# Mutating a nanobody against a phosphopeptide-binding protein

The target was a phosphopeptide-binding protein from Actinomycetota, possibly just one domain of it. The site spanned strands and loops, where a group of arginines lay alongside polar and hydrophobic side chains.

Target sequence: MNMENTGAIPAVSSDTSPLPAIEDGHLEGLEKGSAALLVRSGPQRNQRFILTGPKITLGRSDDSNIVLDDVTVSRSHALIVKDSSSWTIKDSGSLNGIYVNFIRIEDAKLSAGDDVQIGKYRFTFLLPEQKI

Starting binder, a 117-residue nanobody: QVQLQESGGGLVQPGGSLRLSCAASGFTDSIDEMRWYRQAPGEEREFVAFIIIIEGIINYADSVKGRFTISRDNGKNTLYLQMNSLKPEDTAVYFCVAITFEGEPSWGQGTQVTVSS

Co-folded model of the target and the binder:
């Protein structure tokens, strides 16, 4: 699955992606202006969700852009918004909340490397390499 | 349970270097990922670097890229953070975190790094 501009299509669920896909020099395939959520624990471990649209919904509902099919995830759980070069995650009224770097938030700016928890899913937020 | 002990903090001049260590013990086979965070007084906790152990995947916060290097000791479950070209804004308590395959974090007690002339 290449860099498709849908934001709603999850990456292949296989965790066949070995070293070294995520390190700065190893973020190949992540286009400028995109971001990714790498599943670190929970269902779909090691699956990568590519974030390419200005609004990406996450939840257990089949209508979500990213479907997190687990009972610990609310149907409309979270919203990730891109504004220019800034990414923000917002709680959409979830039951279990959202944790960024192990702190419960209602909204938070996301930076590369941040840990994000939604129900039993834990993710690392990734950005393409930035030139200085 | 996983227990972590940090060491290597101290006082250093701007432009100096320090090497932090984080020794993991207990159920270390359950560790999936290790991270460094830092927190200055009155500030929120800030991500510094991580390593995903099996995959060997490493990432850094933009503010430390090119200056800090995360590594680990093969077979000893010790995580290191080599900090070069230190700046006053790097002053903080540095925390090591181990995260299990189930997503459970374990935190060290922290080690103080102070960068001042």
């Amino acid at each position: 699955m290449n860099m498709e501009n849908t934001g709603a299509i999850p990456a292949v669920s296989s965790d066949t992606s070995p070293l070294p896909a995520i390190e700065d020099g190893h973020l190949e395939g992540l286009e400028k202006g995109s971001a990714a959520l790498l599943v670190r624990s929970g269902p779909q471990r090691n699956q990568r969700f590519i974030l390419t649209g200005p609004k990406i919904t996450l939840g257990r509902s089949d209508d979500s852009n990213i479907v997190l099919d687990d009972v610990t995830v609310s149907r409309s759980h979270a919203l990730i918004v891109k504004d220019s070069s800034s990414w923000t995650i917002k709680d959409s009224g979830s039951l279990n909340g959202i944790y960024v770097n192990f702190i419960r938030i209602e909204d938070a700016k996301l930076s590369a490397g941040d840990d994000v928890q939604i129900g039993k899913y834990r993710f690392t937020f990734l950005l393409p390499e930035q030139k200085i | 349970q996983v227990q972590l002990q940090e060491s290597g903090g101290g006082l250093v001049q701007p432009g100096g270097s320090l090497r932090l260590s984080c020794a993991a013990s207990g159920f270390t086979d359950s560790i999936d990922e290790m991270r460094w965070y830092r927190q200055a007084p009155g500030e929120e906790r800030e991500f510094v670097a991580f390593i995903i152990i099996i995959e060997g995947i490493i990432n850094y916060a933009d503010s430390v890229k090119g200056r800090f290097t995360i590594s680990r000791d093969n077979g000893k479950n010790t995580l290191y953070l080599q900090m070069n070209s230190l700046k006053p804004e790097d002053t903080a308590v540095y925390f090591c975190v181990a995260i299990t395959f189930e997503g459970e974090p374990s935190w060290g007690q922290g080690t103080q790094v102070t960068v001042s002339s």

Nothing here was measured: every structure and every effect on binding was predicted. Numbering runs sequentially along each chain and follows no antibody scheme. In each round a script mutated the best design so far, which I call the template.

## Round 1: Position 29

If I had to sum up the prediction for aspartate 29 to serine in a word, it would be worse. This CDR1 aspartate had no lasting contact with the target, yet the mutant could not be placed with confidence. The contacts did not explain the loss.

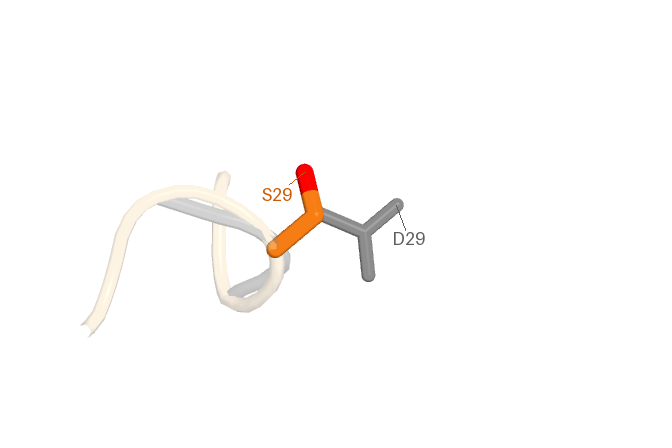
Aspartate 29 to serine on the template's pose, with the old side chain gray, the new one orange, and no target residue (otherwise blue) close enough to draw. Dashes in these pictures mark polar contacts in a single prediction; the text goes by what most predictions agree on, which may be fewer bonds.

## Round 2: Positions 55 and 59

Against the template, glutamate 55 to tyrosine with asparagine 59 to glutamine was predicted to give a far poorer binder. In CDR2, Glu55 had formed a salt bridge with target Arg45 and a hydrogen bond to target Asn46, while Asn59 only grazed the surface. No reliable pose emerged. I suspected the lost charge, though the mutations were not separated.

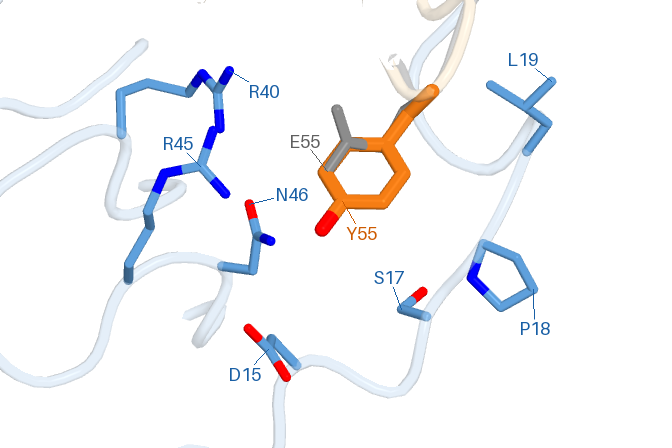
Glutamate 55 to tyrosine on the template's pose, with target Arg40, Arg45 and Asn46.

## Round 3: Positions 54, 56 and 105

With isoleucine 54 to phenylalanine, glycine 56 to phenylalanine and proline 105 to arginine in place, the modelled binder fell far short of the template and had no dependable pose. The CDR2 positions had lacked steady contacts, but Pro105 in CDR3 had rested on target Phe102. An arginine there may have spoiled that packing and brought positive charge near target Arg122.

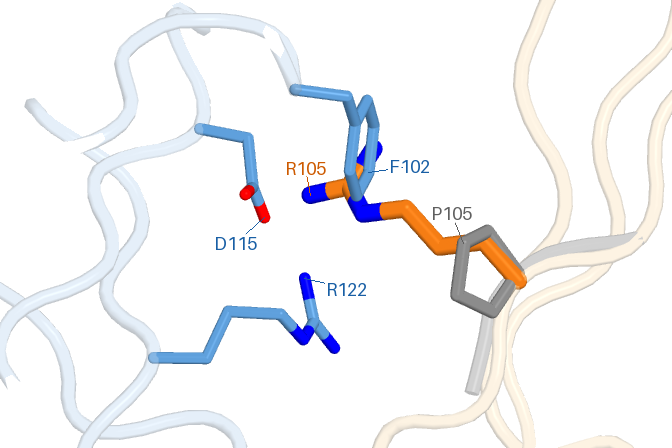
Proline 105 to arginine on the template's pose, with target Phe102, Asp115 and Arg122.

## Round 4: Position 103

Glycine 103 to serine greatly weakened predicted binding. The CDR3 glycine had only brushed target Ser41 and Arg122, yet the mutant found no convincing pose. Perhaps there was no room for a side chain, or the loop needed a backbone conformation that glycine adopts most easily.

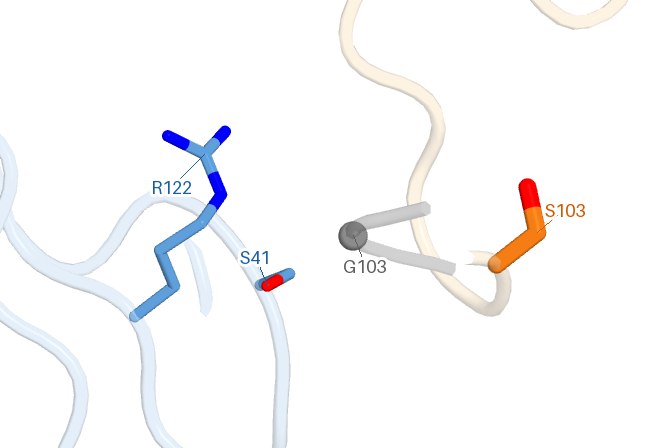
Glycine 103 to serine on the template's pose, with target Ser41 and Arg122.

## Round 5: Position 35

After arginine 35 to tryptophan, the binder was expected to bind far more loosely. Arg35 in CDR1 had sat near the like charge of target Arg122, but it also lay against target Asp115 and hydrogen-bonded to the target's Gly113 backbone and Thr124. The mutant's placement was uncertain; a bulky, rigid indole probably could not reproduce those polar contacts.

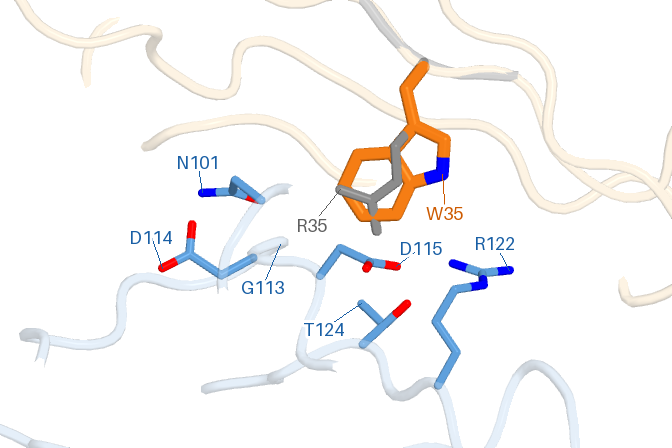
Arginine 35 to tryptophan on the template's pose, with target Gly113, Asp115, Arg122 and Thr124.

## Round 6: Position 28

In a word, the prediction for threonine 28 to isoleucine was better. Neither side chain at this CDR1 position made steady contact with the target, so the contacts offered no explanation, although the pose shifted. The Ile28 design became the template.

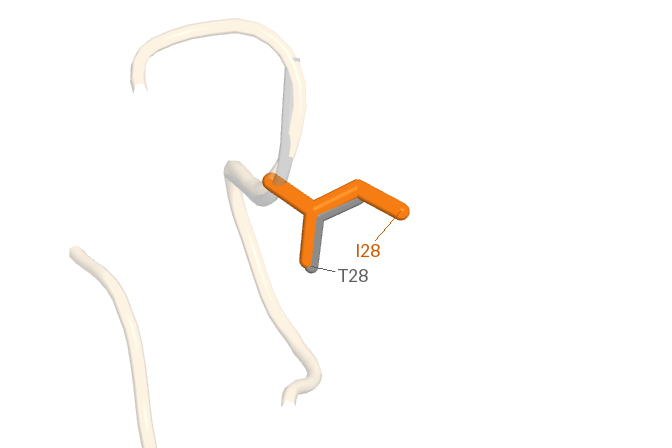
Threonine 28 to isoleucine, with the old binder laid onto the new pose and no target residue near enough to draw.

## Round 7: Positions 50, 52 and 103

Compared with the template, phenylalanine 50 to isoleucine, isoleucine 52 to valine and glycine 103 to phenylalanine were predicted to make a much poorer binder. In CDR2, Phe50 had packed against target Thr124, and Ile52 against target Arg40. No trustworthy pose remained. Smaller side chains may have loosened that packing, but round 4 suggested that replacing the binder's Gly103 could have been enough.

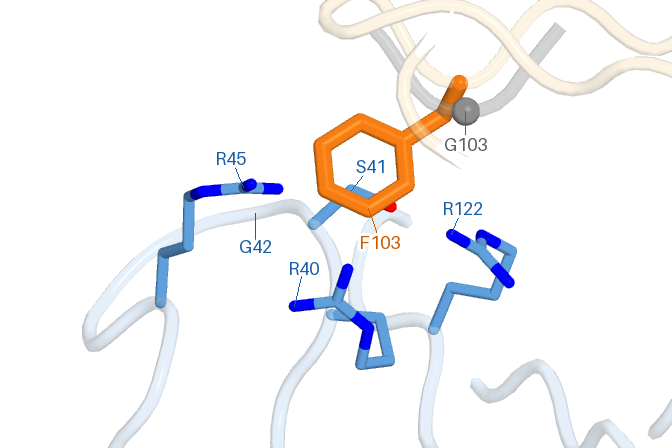
Glycine 103 to phenylalanine on the template's pose, with target Arg40, Ser41 and Arg122.

## Round 8: Positions 52 and 57

With isoleucine 52 to leucine and isoleucine 57 to leucine in place, the binder was predicted to outbind the template. Leu52 kept the packing against target Arg40. Position 57, also in CDR2, traded packing on target Glu23 for glancing contact with target Ala21, Ile22 and Leu38. The pose shifted, and the binder's Glu55 gained a salt bridge to target Arg40.

Leucine branches farther from the backbone than isoleucine, which may have let the loop settle differently while staying hydrophobic. Neither mutation could be credited alone, and both were carried forward.

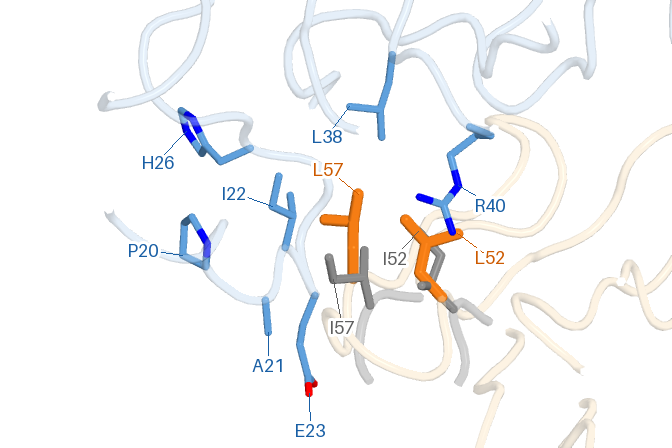
Isoleucines 52 and 57 to leucine, with target Ala21, Ile22, Glu23, Leu38 and Arg40.

## Round 9: Positions 32, 35 and 52

Aspartate 32 to glutamate, arginine 35 to isoleucine and leucine 52 to asparagine sharply weakened computed binding, leaving no credible pose. Asp32 in CDR1 had formed salt bridges with target Arg40 and Arg45, and glutamate kept that charge with a longer reach. Isoleucine could not supply the side-chain hydrogen bonds of the binder's Arg35, and asparagine put a polar group where leucine had packed. Any of these could have contributed.

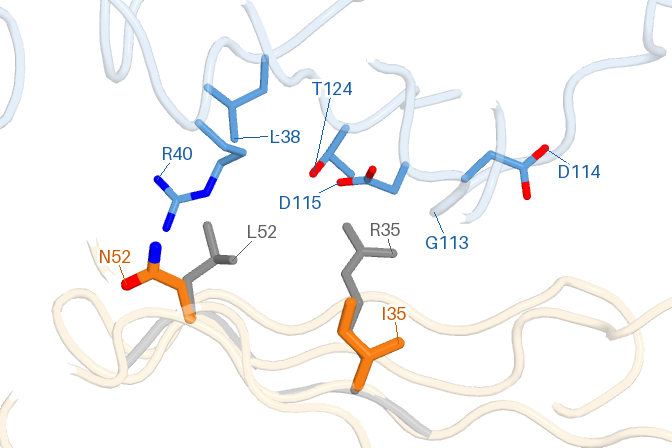
Arginine 35 to isoleucine and leucine 52 to asparagine on the template's pose, with target Arg40, Gly113 and Thr124.

## Round 10: Positions 29, 58 and 99

After aspartate 29 to serine, isoleucine 58 to glutamine and isoleucine 99 to valine, the binder was expected to bind more tightly. In CDR3, the shorter Val99 stayed against target Phe102 but no longer packed on target Arg122. Position 58 in CDR2 lost a faint contact with target Glu23, and position 29 still had no steady partner. The pose moved, and the binder's Glu55 lost its bridge to target Arg40.

These contacts did not account for the gain. Ser29 had been unfavorable alone, so it was presumably outweighed or behaved differently in this background. All three mutations entered the template.

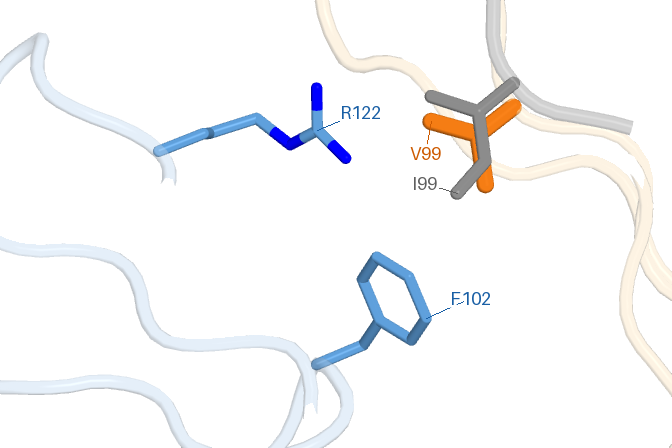
Isoleucine 99 to valine, with target Phe102 and Arg122.

## Round 11: Positions 52 and 101

My one word for the predicted effect of leucine 52 to methionine with phenylalanine 101 to tyrosine would be worse. Met52 still lay against target Arg40, and Tyr101 in CDR3 kept the packing on target Arg45. The binder's Asp32 even gained a salt bridge to target Arg122, so the contacts left the decline unexplained.

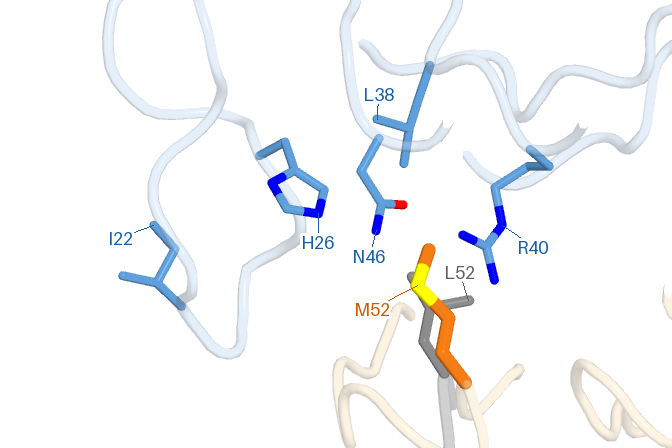
Leucine 52 to methionine, with target Ile22, Leu38 and Arg40.

## Round 12: Position 55

Against the template, glutamate 55 to tyrosine alone was predicted to leave a far poorer binder. The glutamate had paired with target Arg45 while packing against and hydrogen-bonding to target Asn46; the tyrosine variant could not be reliably placed. This isolated the mutation I suspected in round 2, and suggested that a large neutral ring could not replace a carboxylate beside this basic patch.

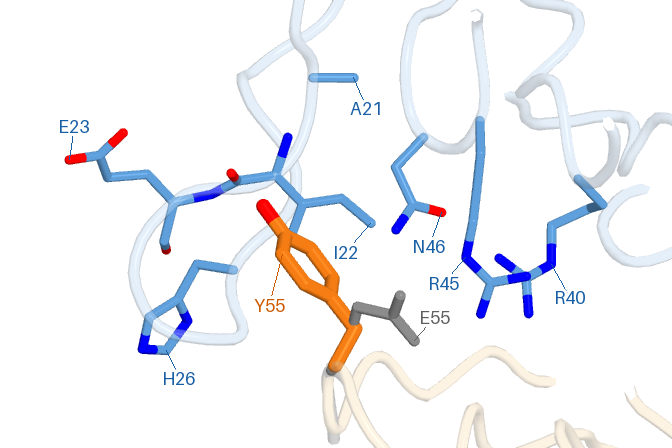
Glutamate 55 to tyrosine on the template's pose, with target Arg40, Arg45 and Asn46.

## Round 13: Positions 32, 52 and 55

With aspartate 32 to glutamate, leucine 52 to aspartate and glutamate 55 to tryptophan in place, the modelled binder badly underperformed the template. The old residues had all engaged target Arg40 or Arg45, and the new ones gave no clear pose. An acid at 52 did not rescue the design, perhaps because these arginines needed precisely placed charge as well as nonpolar packing.

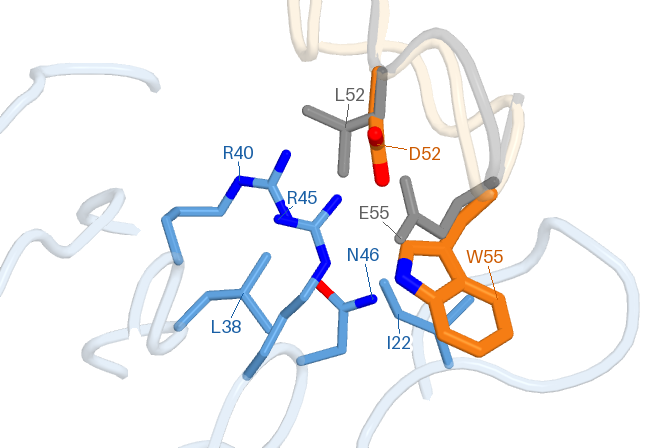
Glutamate 55 to tryptophan and leucine 52 to aspartate on the template's pose, with target Arg40, Arg45 and Asn46.

## Round 14: Positions 52, 54 and 103

Leucine 52 to lysine, isoleucine 54 to leucine and glycine 103 to proline greatly weakened predicted binding, and the pose became uncertain. Ile54 had only skimmed target Arg45. The likelier causes were a positive lysine where leucine had met target Arg40, and a rigid proline replacing the CDR3 glycine near target Arg122.

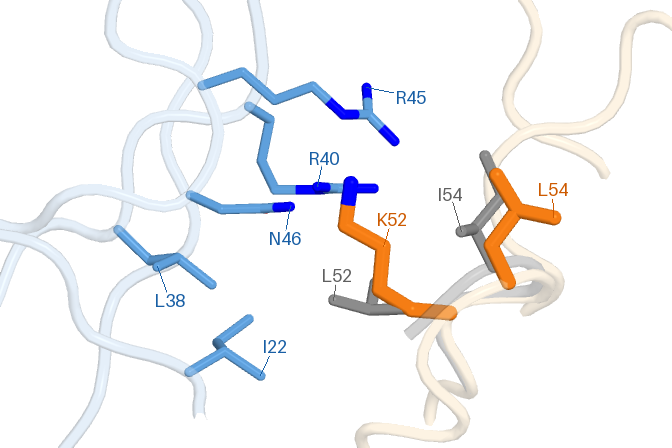
Leucine 52 to lysine and isoleucine 54 to leucine on the template's pose, with target Leu38, Arg40 and Arg45.

## Round 15: Positions 28 and 52

After isoleucine 28 to threonine and leucine 52 to phenylalanine, the binder was expected to bind much more loosely, with no dependable pose. The first mutation undid round 6, at a position still without steady contact. The second may have crowded the space beside target Arg40, but I could not apportion the loss.

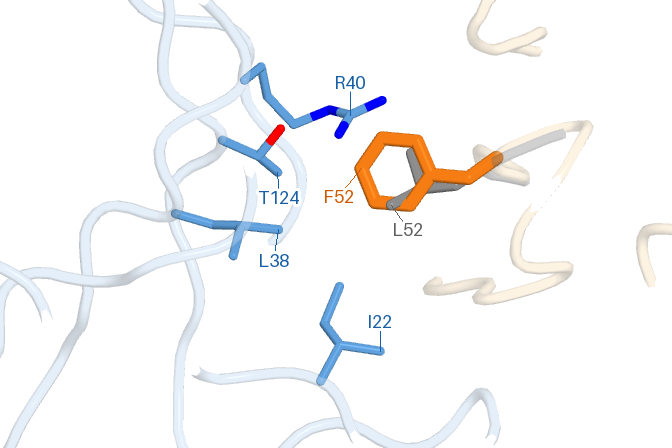
Leucine 52 to phenylalanine on the template's pose, with target Ile22, Leu38, Arg40 and Thr124.

## Round 16: Positions 28, 57 and 99

If I had to sum up isoleucine 28 to threonine, leucine 57 to isoleucine and valine 99 to isoleucine, the prediction was far worse. In the template, Leu57 had come to rest on target Leu27, and Val99 on target Phe102. Restoring the starting residues left no convincing pose, suggesting that at least one of these modest differences mattered considerably.

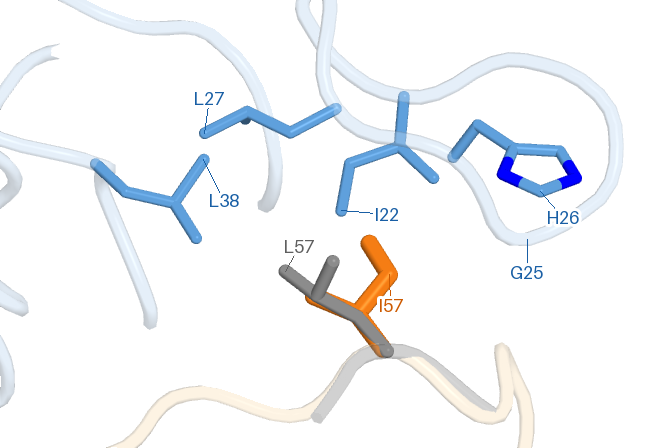
Leucine 57 to isoleucine on the template's pose, with target Ile22, Leu27 and Leu38.

## Round 17: Position 102

Against the template, glutamate 102 to aspartate was predicted to leave binding about the same. Neither acid at this CDR3 position held a contact with the target, which probably explained why shortening it mattered little. The template kept its glutamate.

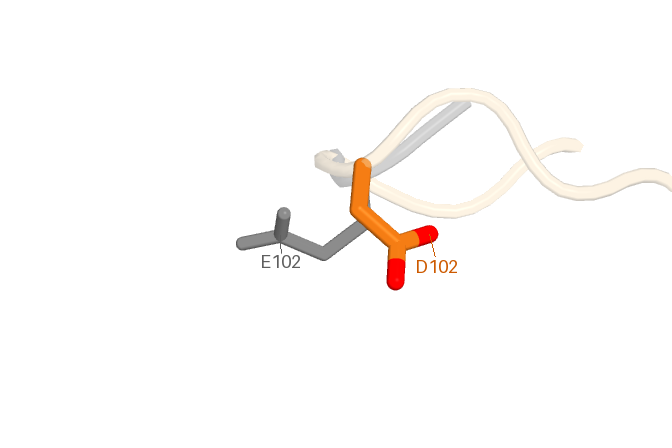
Glutamate 102 to aspartate, with no target residue close enough to draw.

## Round 18: Positions 32, 50 and 99

With aspartate 32 to proline, phenylalanine 50 to tryptophan and valine 99 to isoleucine in place, the modelled binder fell far below the template and could not be positioned reliably. Proline removed the charge that had paired with target Arg40 and Arg45. Tryptophan added bulk where phenylalanine had met target Gly113 and Thr124, as did isoleucine beside target Phe102. The lost salt bridges were a plausible cause, though not one tested alone.

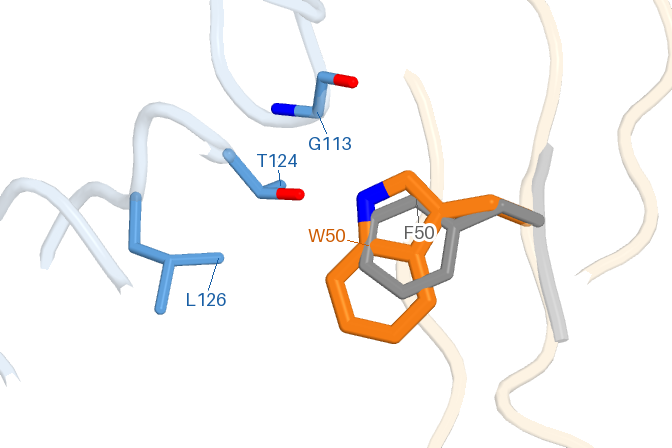
Phenylalanine 50 to tryptophan on the template's pose, with target Gly113, Thr124 and Leu126.

## The resulting design

The best design was the template from round 10: QVQLQESGGGLVQPGGSLRLSCAASGFISSIDEMRWYRQAPGEEREFVAFILIIEGLQNYADSVKGRFTISRDNGKNTLYLQMNSLKPEDTAVYFCVAVTFEGEPSWGQGTQVTVSS

It carried Ile28, Ser29, Leu52, Leu57, Gln58 and Val99. It was predicted to bind far better than the starting nanobody, although confidence in its interface was only moderate.

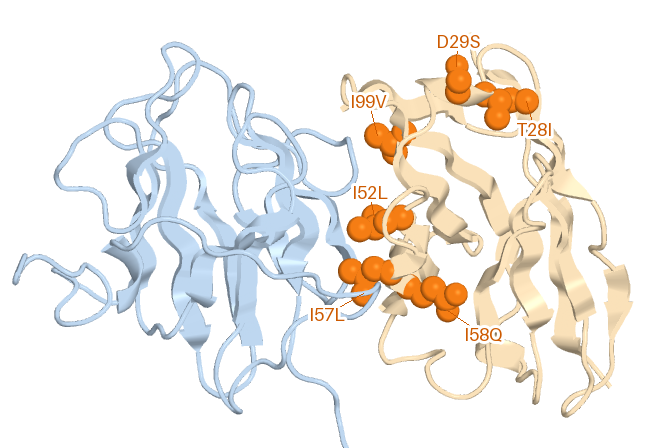
The final complex, with the target pale blue, the binder pale orange and the side chains that differ from the start as orange spheres.

## What this target wants from a binder

The predictions favored acids facing the target's arginines: binder Asp32 against target Arg40 and Arg45, binder Glu33 (never mutated) against target Arg40 and Arg122, and binder Glu55 against target Arg45 and Asn46. They also favored keeping the binder's Arg35, a hydrogen-bond donor to the backbone of target Gly113.

Around these charges, the preferred packing was aliphatic or aromatic. The binder's Leu52 met target Arg40, its Leu57 met target Leu27, and its Phe101 met target Arg45. Its Phe47 and Phe50 covered the area around target Gly113, while its Tyr37, Val99, Pro105 and Trp107 gathered on target Phe102. The framework aromatics among these went untested.

The clearest things to avoid were tyrosine at binder position 55, tryptophan at 35 and the loss of glycine at 103. Charged, polar or aromatic residues at 52 also fared poorly, though only ever alongside other mutations. The predicted gains came from mostly modest changes, some outside the contact surface, that left the binder's charged anchors in place.